# Fitting a nanobody to an archaeal manganese transport regulator

Our target is a manganese transport regulator from Archaea.

Target sequence: MTTQTREDYLRALYILDEEKGMLKSSDVAAYLRVSKPSVSEMARHLAGEGLVKSAPYSKLAFTPKGKRIAAKLTSKHRIIELFLKRVLKRSDAFIHEEAHRLEHAFSDESVQRLRKMLGNPKTDPHGKPIPQ

The binder is a nanobody of 123 residues.

Starting sequence: EVQLVESGGGLVKPGGSLRLSCAASGRTSSIGTMAWFRQAPGKEREFVSAINTVGRTDYADSVKGRFTISRDNAKNSLYLQMNSLRAEDTAVYYCAATSYFSLYDKASYYAYWGQGTLVTVSS

Here is the predicted structure of the unmutated complex.
Amino acid sequence: MTTQTREDYLRALYILDEEKGMLKSSDVAAYLRVSKPSVSEMARHLAGEGLVKSAPYSKLAFTPKGKRIAAKLTSKHRIIELFLKRVLKRSDAFIHEEAHRLEHAFSDESVQRLRKMLGNPKTDPHGKPIPQ
Amino acid sequence: EVQLVESGGGLVKPGGSLRLSCAASGRTSSIGTMAWFRQAPGKEREFVSAINTVGRTDYADSVKGRFTISRDNAKNSLYLQMNSLRAEDTAVYYCAATSYFSLYDKASYYAYWGQGTLVTVSS
């Protein structure tokens, strides 16, 4: 399992939790365009790392540690989106896809420097909160 | 790249029905929300409906209750069932796709567009 794949799952879980208030395996599979067995396998690995736990057998829940890590990854994505829009003047149509590629490449320190450069923003270019 | 090809447009009488299809090909793993927009002669392109990967939908007020959007993620296909058609629904209908999960109703959020299919509602 690659670092990018693990990060993609964690951010997907955060987005779905934010959007729907719950984490269904079927929604994760649809979001990431992967099979339900692949989602089940990843969920088992994340549970072994103490990042998620079972909710009533059709759902998952973040542990506090898991939510903190996923929030950090989501913050990284949203900071990069703001950089692409505000500094590089990229159009809305392409920001998300480019930020997705860049979020796996930027170090945490570089993202912190971007956050400061951008004035410690509280919302991304689309009005979504940037987790602190 | 992602390519989108619409089909199913045509001439229909007021009160009739039509089903539009859109086939996506290419780098379809990057597709999140898909949408229909339309453009009548001399007017700006306007939002019709959107649907995300988990099946949540949004509709313009002018089409609520008459149009139904759906998608098949396995086939990378988008559909629009249009019922109770009116003369005001006459337009070129465009399939659009974005990597975003959110149900945006503004064309500027959509990176990929089809060539459009003409729907004419006329006696």

The site includes a helical patch around target I15, L16, E19 and Y31, with R33 in a neighbouring loop. It extends to target D92 through E97 and a loop bearing H126 and K128. Numbering is sequential along each chain, and residues are the binder's unless marked as the target's.

All structures and outcomes here are computed, with no experiment behind them. Each mutant is built on and compared with the reference, the best design so far, and its mutations carry forward only if it becomes the new reference.

## 1. R27Y, S30I, Y112K

Problem: Would the R27Y, S30I, Y112K mutant be predicted to bind better or worse than the starting design?

Solution: Far worse. R27 in CDR1 forms a salt bridge with target E97, and Y112 in CDR3 hydrogen-bonds to it, while S30 only grazes it. The mutant has no reliable placement, so we can only suspect that disturbing this glutamate's partners is costly.

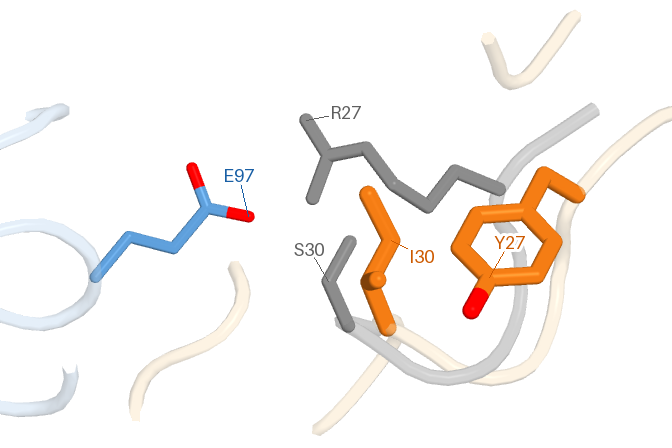
R27Y and S30I near target E97, with old side chains gray, new ones orange and target residues blue. The close-ups each come from a single predicted structure, whose polar contacts are dashed; only those that persist from model to model count as bonds in the text.

## 2. G32Y, T53I, Y100N

Problem: What do G32Y, T53I and Y100N do to predicted binding?

Solution: They strengthen it, giving a new reference. Where glycine makes no lasting contact, Y32 in CDR1 lies against target Y31 and hydrogen-bonds to its backbone. I53 in CDR2 remains marginal. In CDR3, N100 still touches target H96 but gives up the tyrosine's contacts with target D92 and H126. The added aromatic packing may outweigh that loss.

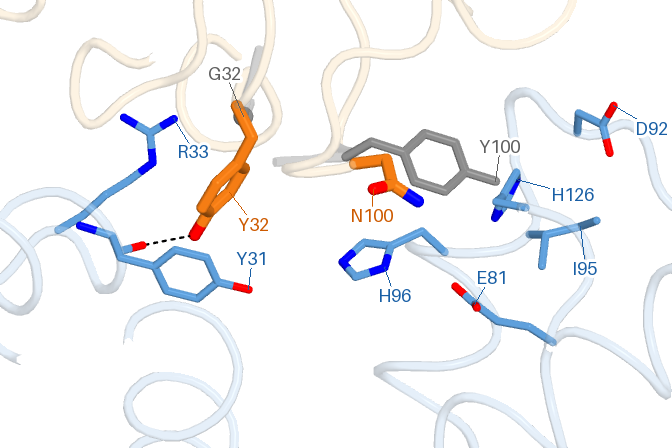
Y100N and G32Y with target Y31, D92, H96 and H126.

## 3. Y32I, I53L, S102F, Y109L

Problem: Which better describes the Y32I, I53L, S102F, Y109L mutant: a stronger predicted binder than the reference, or a weaker one?

Solution: A much weaker one. It removes the rings that Y32 and Y109 rest against target Y31 and H126, respectively. Branched side chains may replace flat rings poorly, though no trustworthy complex emerges to show it.

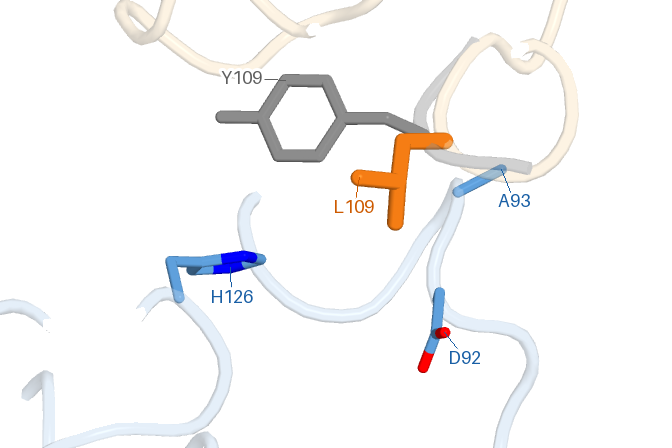
Y109L beside target D92, A93 and H126.

## 4. V54K, S102Q, A111W

Problem: Is predicted affinity lower or higher after V54K, S102Q and A111W?

Solution: Much lower. In the reference, V54 in CDR2 sits against target L16 and D27, A111 in CDR3 meets target F94, and S102 brushes target K128. The new contacts are uncertain, but lysine and tryptophan may be too large for these spots.

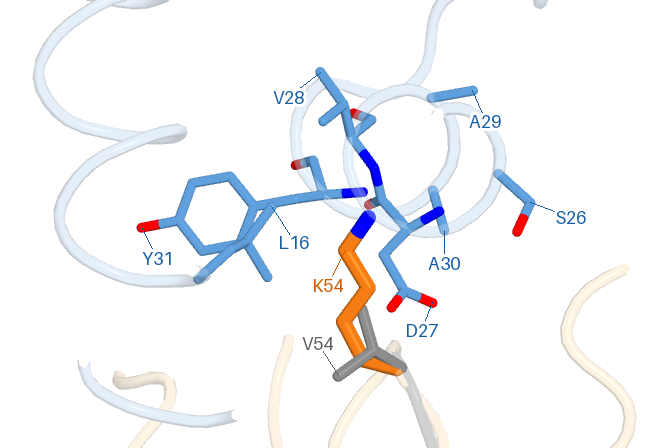
V54K laid onto the reference pose, near target L16 and D27.

## 5. I31V, Y104L

Problem: May I ask whether I31V and Y104L loosen the predicted hold on the target?

Solution: No, it is about the same, and the reference stays. Position 31 bonds to target R33 through its backbone, which valine does too. L104 loses the tyrosine's packing against target H126, while N100 gains a hydrogen bond there, perhaps compensating.

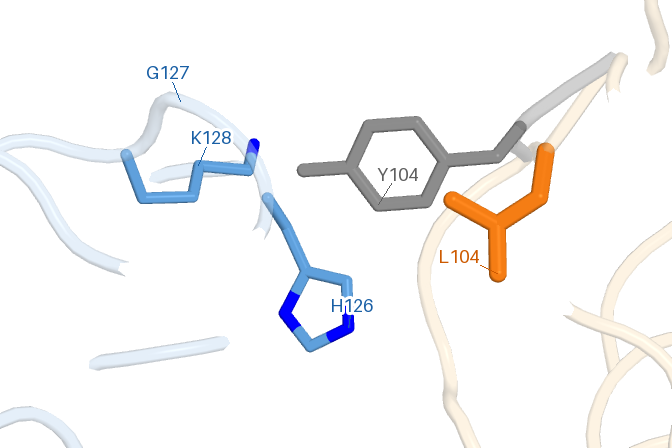
Y104L near target H126 and K128.

## 6. R56S, S102D

Problem: Should we expect the R56S, S102D mutant to bind better or worse than the reference?

Solution: Better, and it becomes the reference. In CDR2, S56 trades arginine's salt bridge and packing with target E19 for a hydrogen bond. In CDR3, D102 turns a glancing contact with target K128 into a salt bridge. That charge pair is a plausible cause, although neither mutation is tested alone.

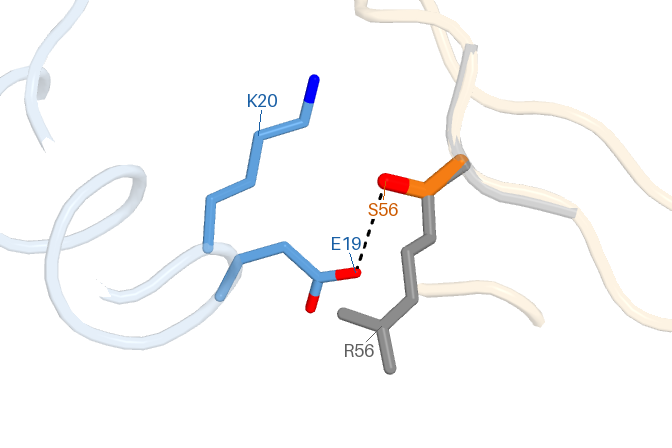
R56S beside target E19 and K20.

## 7. I31E, N52G, D102H, A111L

Problem: What do I31E, N52G, D102H and A111L do to modelled binding?

Solution: They weaken it sharply. D102H removes the negative charge facing target K128. The others alter residues beside target R33, E19 and F94, and without a dependable pose we cannot apportion the blame.

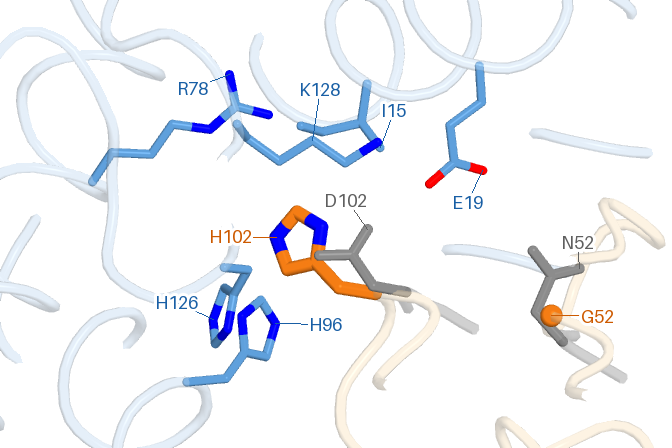
D102H and N52G with target E19, H126 and K128.

## 8. Y32G, I53V, S56R, N100R

Problem: Is the Y32G, I53V, S56R, N100R mutant a stronger or a weaker predicted binder?

Solution: Far weaker. In the reference, I53 now nestles against target A30, Y31 and R33, S56 bonds to target E19, and N100 meets target H96. The mutant changes all of these and deletes the Y32 ring. Lost packing may contribute, but its position on the target is unresolved.

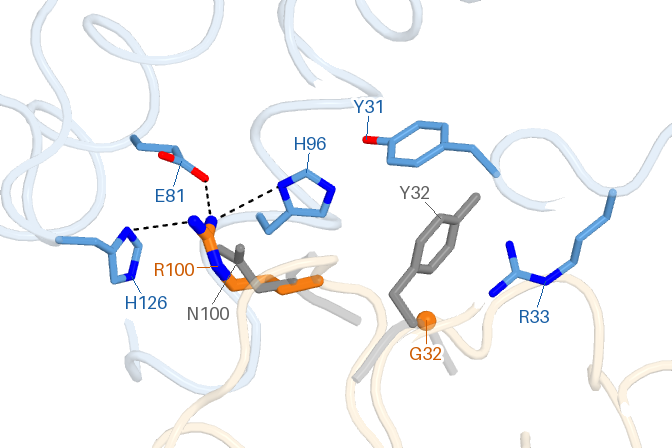
N100R and Y32G with target Y31, E81, H96 and H126.

## 9. S29F, I53V, N100R

Problem: Is computed affinity lower or higher after S29F, I53V and N100R?

Solution: Far lower, even with Y32 intact. No credible pose results. Phenylalanine might disturb the CDR1 backbone bond from S29 to target R33, or the fault may lie with I53V and N100R, shared with the previous mutant.

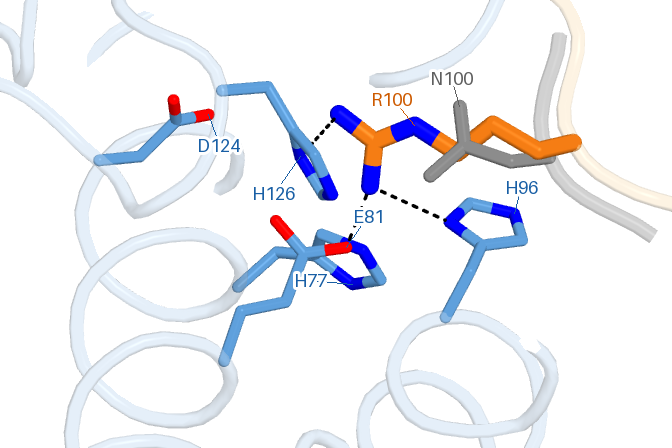
N100R among target E81, H96, D124 and H126.

## 10. Y32I, N52Y

Problem: Do Y32I and N52Y reduce the binder's predicted grip?

Solution: Yes, severely. Isoleucine cannot reproduce the ring and hydroxyl that Y32 offers target Y31, and tyrosine adds bulk where N52 in CDR2 just reaches target E19. Either could matter, as the mutant cannot be placed with confidence.

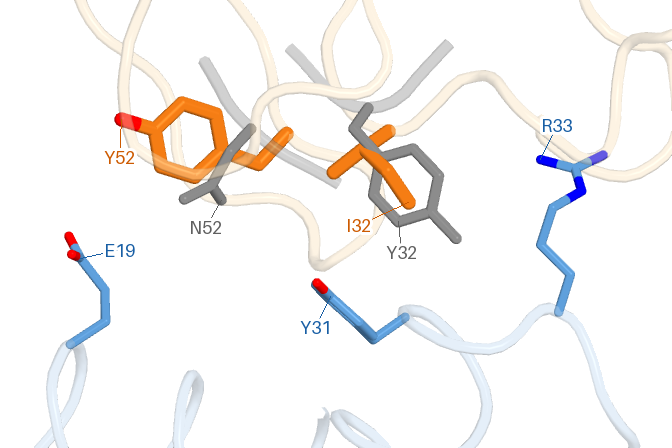
Y32I and N52Y with target E19, Y31 and R33.

## 11. Y32G, S56R

Problem: Would the Y32G, S56R mutant be expected to bind better or worse than the reference?

Solution: Far worse. R56 regains its salt bridge with target E19, but G32 leaves target Y31 and S29 loses its backbone bond to target R33. The salt bridge apparently cannot make up for a less engaged CDR1.

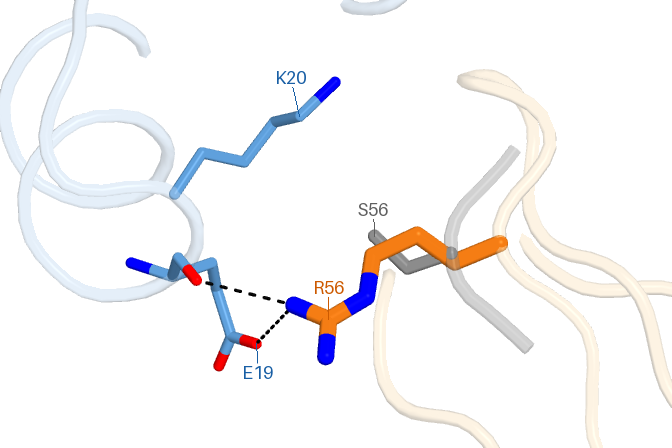
S56R beside target E19 and K20.

## 12. S30I, D58Y, F101Y, Y104L

Problem: What happens to predicted binding with S30I, D58Y, F101Y and Y104L?

Solution: It strengthens, and this mutant becomes the reference. Y101 in CDR3 keeps phenylalanine's packing against target I15, L16, E19 and Y31 and adds a hydrogen bond to that glutamate, as does N52. L104 lets go of target H126, which N100 now hydrogen-bonds. I30 hardly reaches the target and Y58 makes no lasting contact, so the bonding around target E19 is the likeliest explanation.

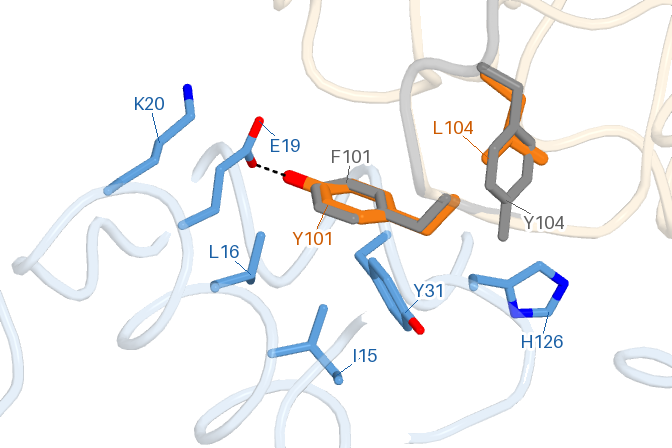
F101Y and Y104L with target I15, L16, E19, Y31 and H126.

## 13. I31V, Y32F

Problem: Which describes the I31V, Y32F mutant: a stronger predicted binder, or a weaker one?

Solution: Neither; it is about equivalent, so the reference stands. V31 keeps the backbone bond to target R33. F32 loses the hydrogen bond to target Y31 but still lies against it, suggesting that the ring matters more than the hydroxyl.

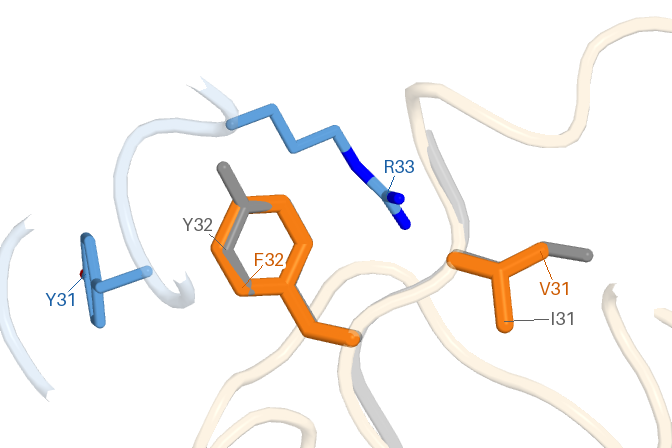
Y32F and I31V beside target Y31 and R33.

## 14. N100L, S108H

Problem: Is modelled affinity lower or higher after N100L and S108H?

Solution: Lower. L100 touches target H96 and H126, but its nonpolar side chain cannot keep asparagine's hydrogen bond to the latter. In CDR3, H108 gains packing and a hydrogen bond with target D92, which serine only skims. The lost bond may count for more.

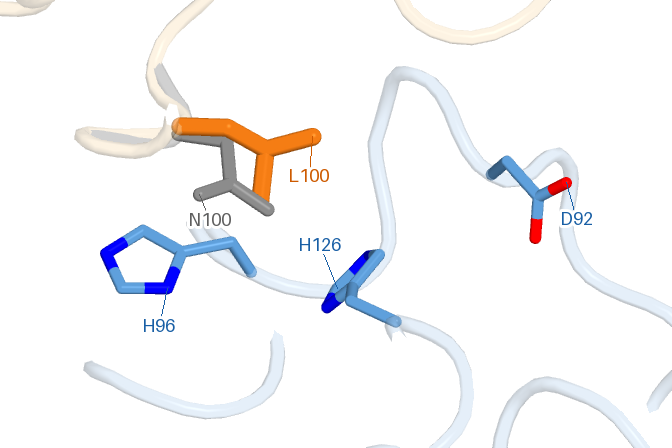
N100L among target D92, H96 and H126.

## 15. S29R, Y32A

Problem: Tell me, do S29R and Y32A reduce the computed hold?

Solution: Yes, they do. A32 no longer reaches target Y31. R29 leans on target R33, but the backbone bonds to it from positions 28 and 29 disappear. Both mutations plausibly unseat part of CDR1.

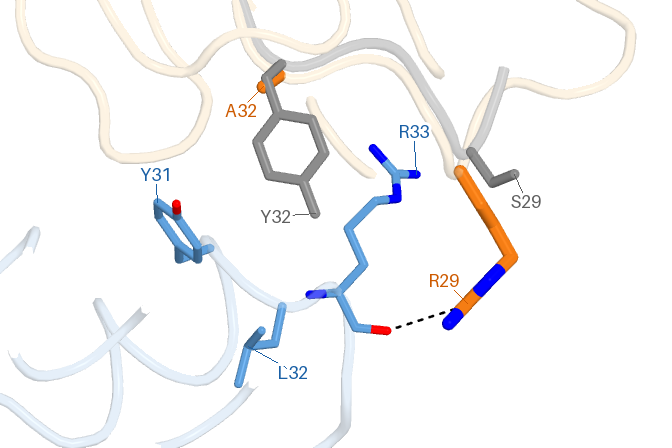
S29R and Y32A near target Y31 and R33.

## 16. I53Y, S108I

Problem: Is the I53Y, S108I mutant predicted to bind better or worse than the reference?

Solution: Far worse. Y53 meets target A30 and R33 as isoleucine does, and position 108 stays at the fringe of target D92 and A93. Framework R71 comes near the like-charged target R33, but that also happens harmlessly in mutant 13. The contacts do not explain this drop.

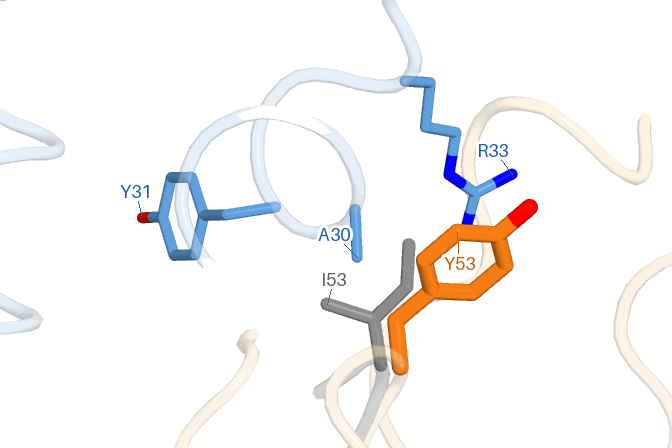
I53Y beside target A30, Y31 and R33.

## 17. I53V, N100R

Problem: What do I53V and N100R do to computed binding?

Solution: They weaken it greatly. R100 keeps contact with target H96 and H126 and even adds a salt bridge to target E81. However, V53 exchanges target R33 for target Y31, and S56 and Y101 lose their hydrogen bonds to target E19. A local gain may come at the price of shifting the wider interface.

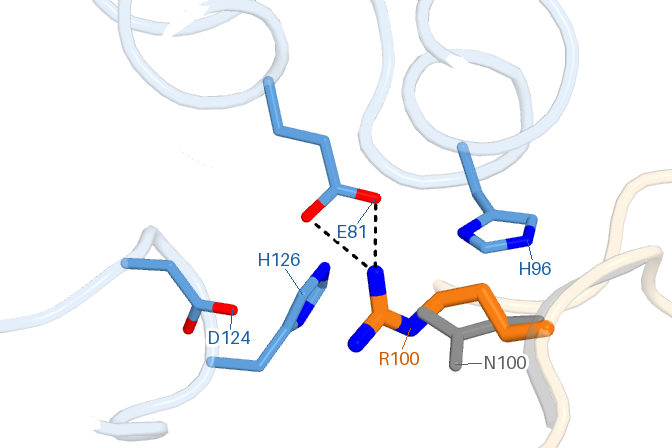
N100R with target E81, H96, D124 and H126.

## 18. R27G, Y32F, N100M, S108G

Problem: Do R27G, Y32F, N100M and S108G make a stronger or a weaker predicted binder?

Solution: A far weaker one. G27 forfeits the salt bridge to target E97, while F32 and M100 keep their packing but lose their hydrogen bonds. N52, S56 and Y101 all stop bonding to target E19. A new backbone bond from G108 to target A93 seems too little to compensate.

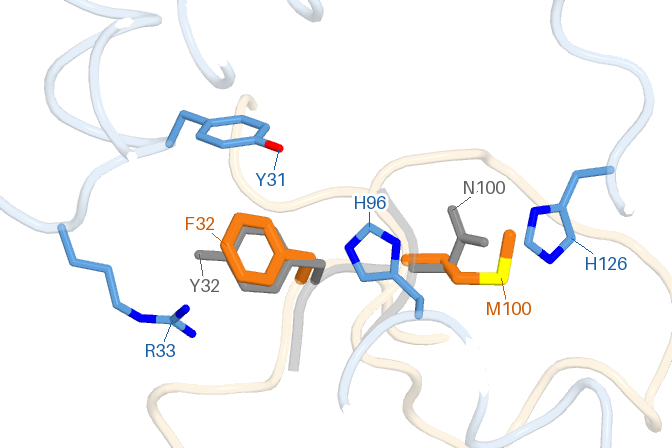
N100M and Y32F with target Y31, H96 and H126.

## What this target wants

The best design is mutant 12, predicted to bind far better than the start, with moderate confidence in its modelled interface. It carries S30I, G32Y, T53I, R56S, D58Y, Y100N, F101Y, S102D and Y104L.

Final sequence: EVQLVESGGGLVKPGGSLRLSCAASGRTSIIYTMAWFRQAPGKEREFVSAINIVGSTYYADSVKGRFTISRDNAKNSLYLQMNSLRAEDTAVYYCAATSNYDLLDKASYYAYWGQGTLVTVSS

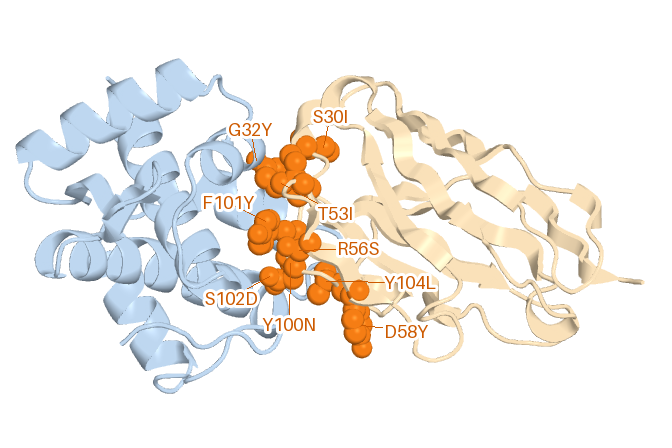
The final complex, target pale blue and binder pale orange, with side chains that differ from the start as orange spheres.

Because the mutations come in groups, preferences at single positions are inferences. In CDR1, the predictions favor an aromatic ring at 32 against target Y31, backbone bonds from 28, 29 and 31 to target R33, and arginine at 27 facing target E97. They favor tyrosine at 101, covering target I15 and L16 and joining the small polar N52 and S56 around target E19. Isoleucine at 53, compact residues at 54 and 111, asparagine at 100 and tyrosine at 109 beside target H126, and an acid at 102 for target K128 complete the interface.

The predictions tolerate valine at 31, phenylalanine at 32 and leucine at 104. They disfavor designs that remove the ring at 32, put arginine, leucine or methionine at 100, or gain a contact elsewhere while losing the hydrogen bonds to target E19.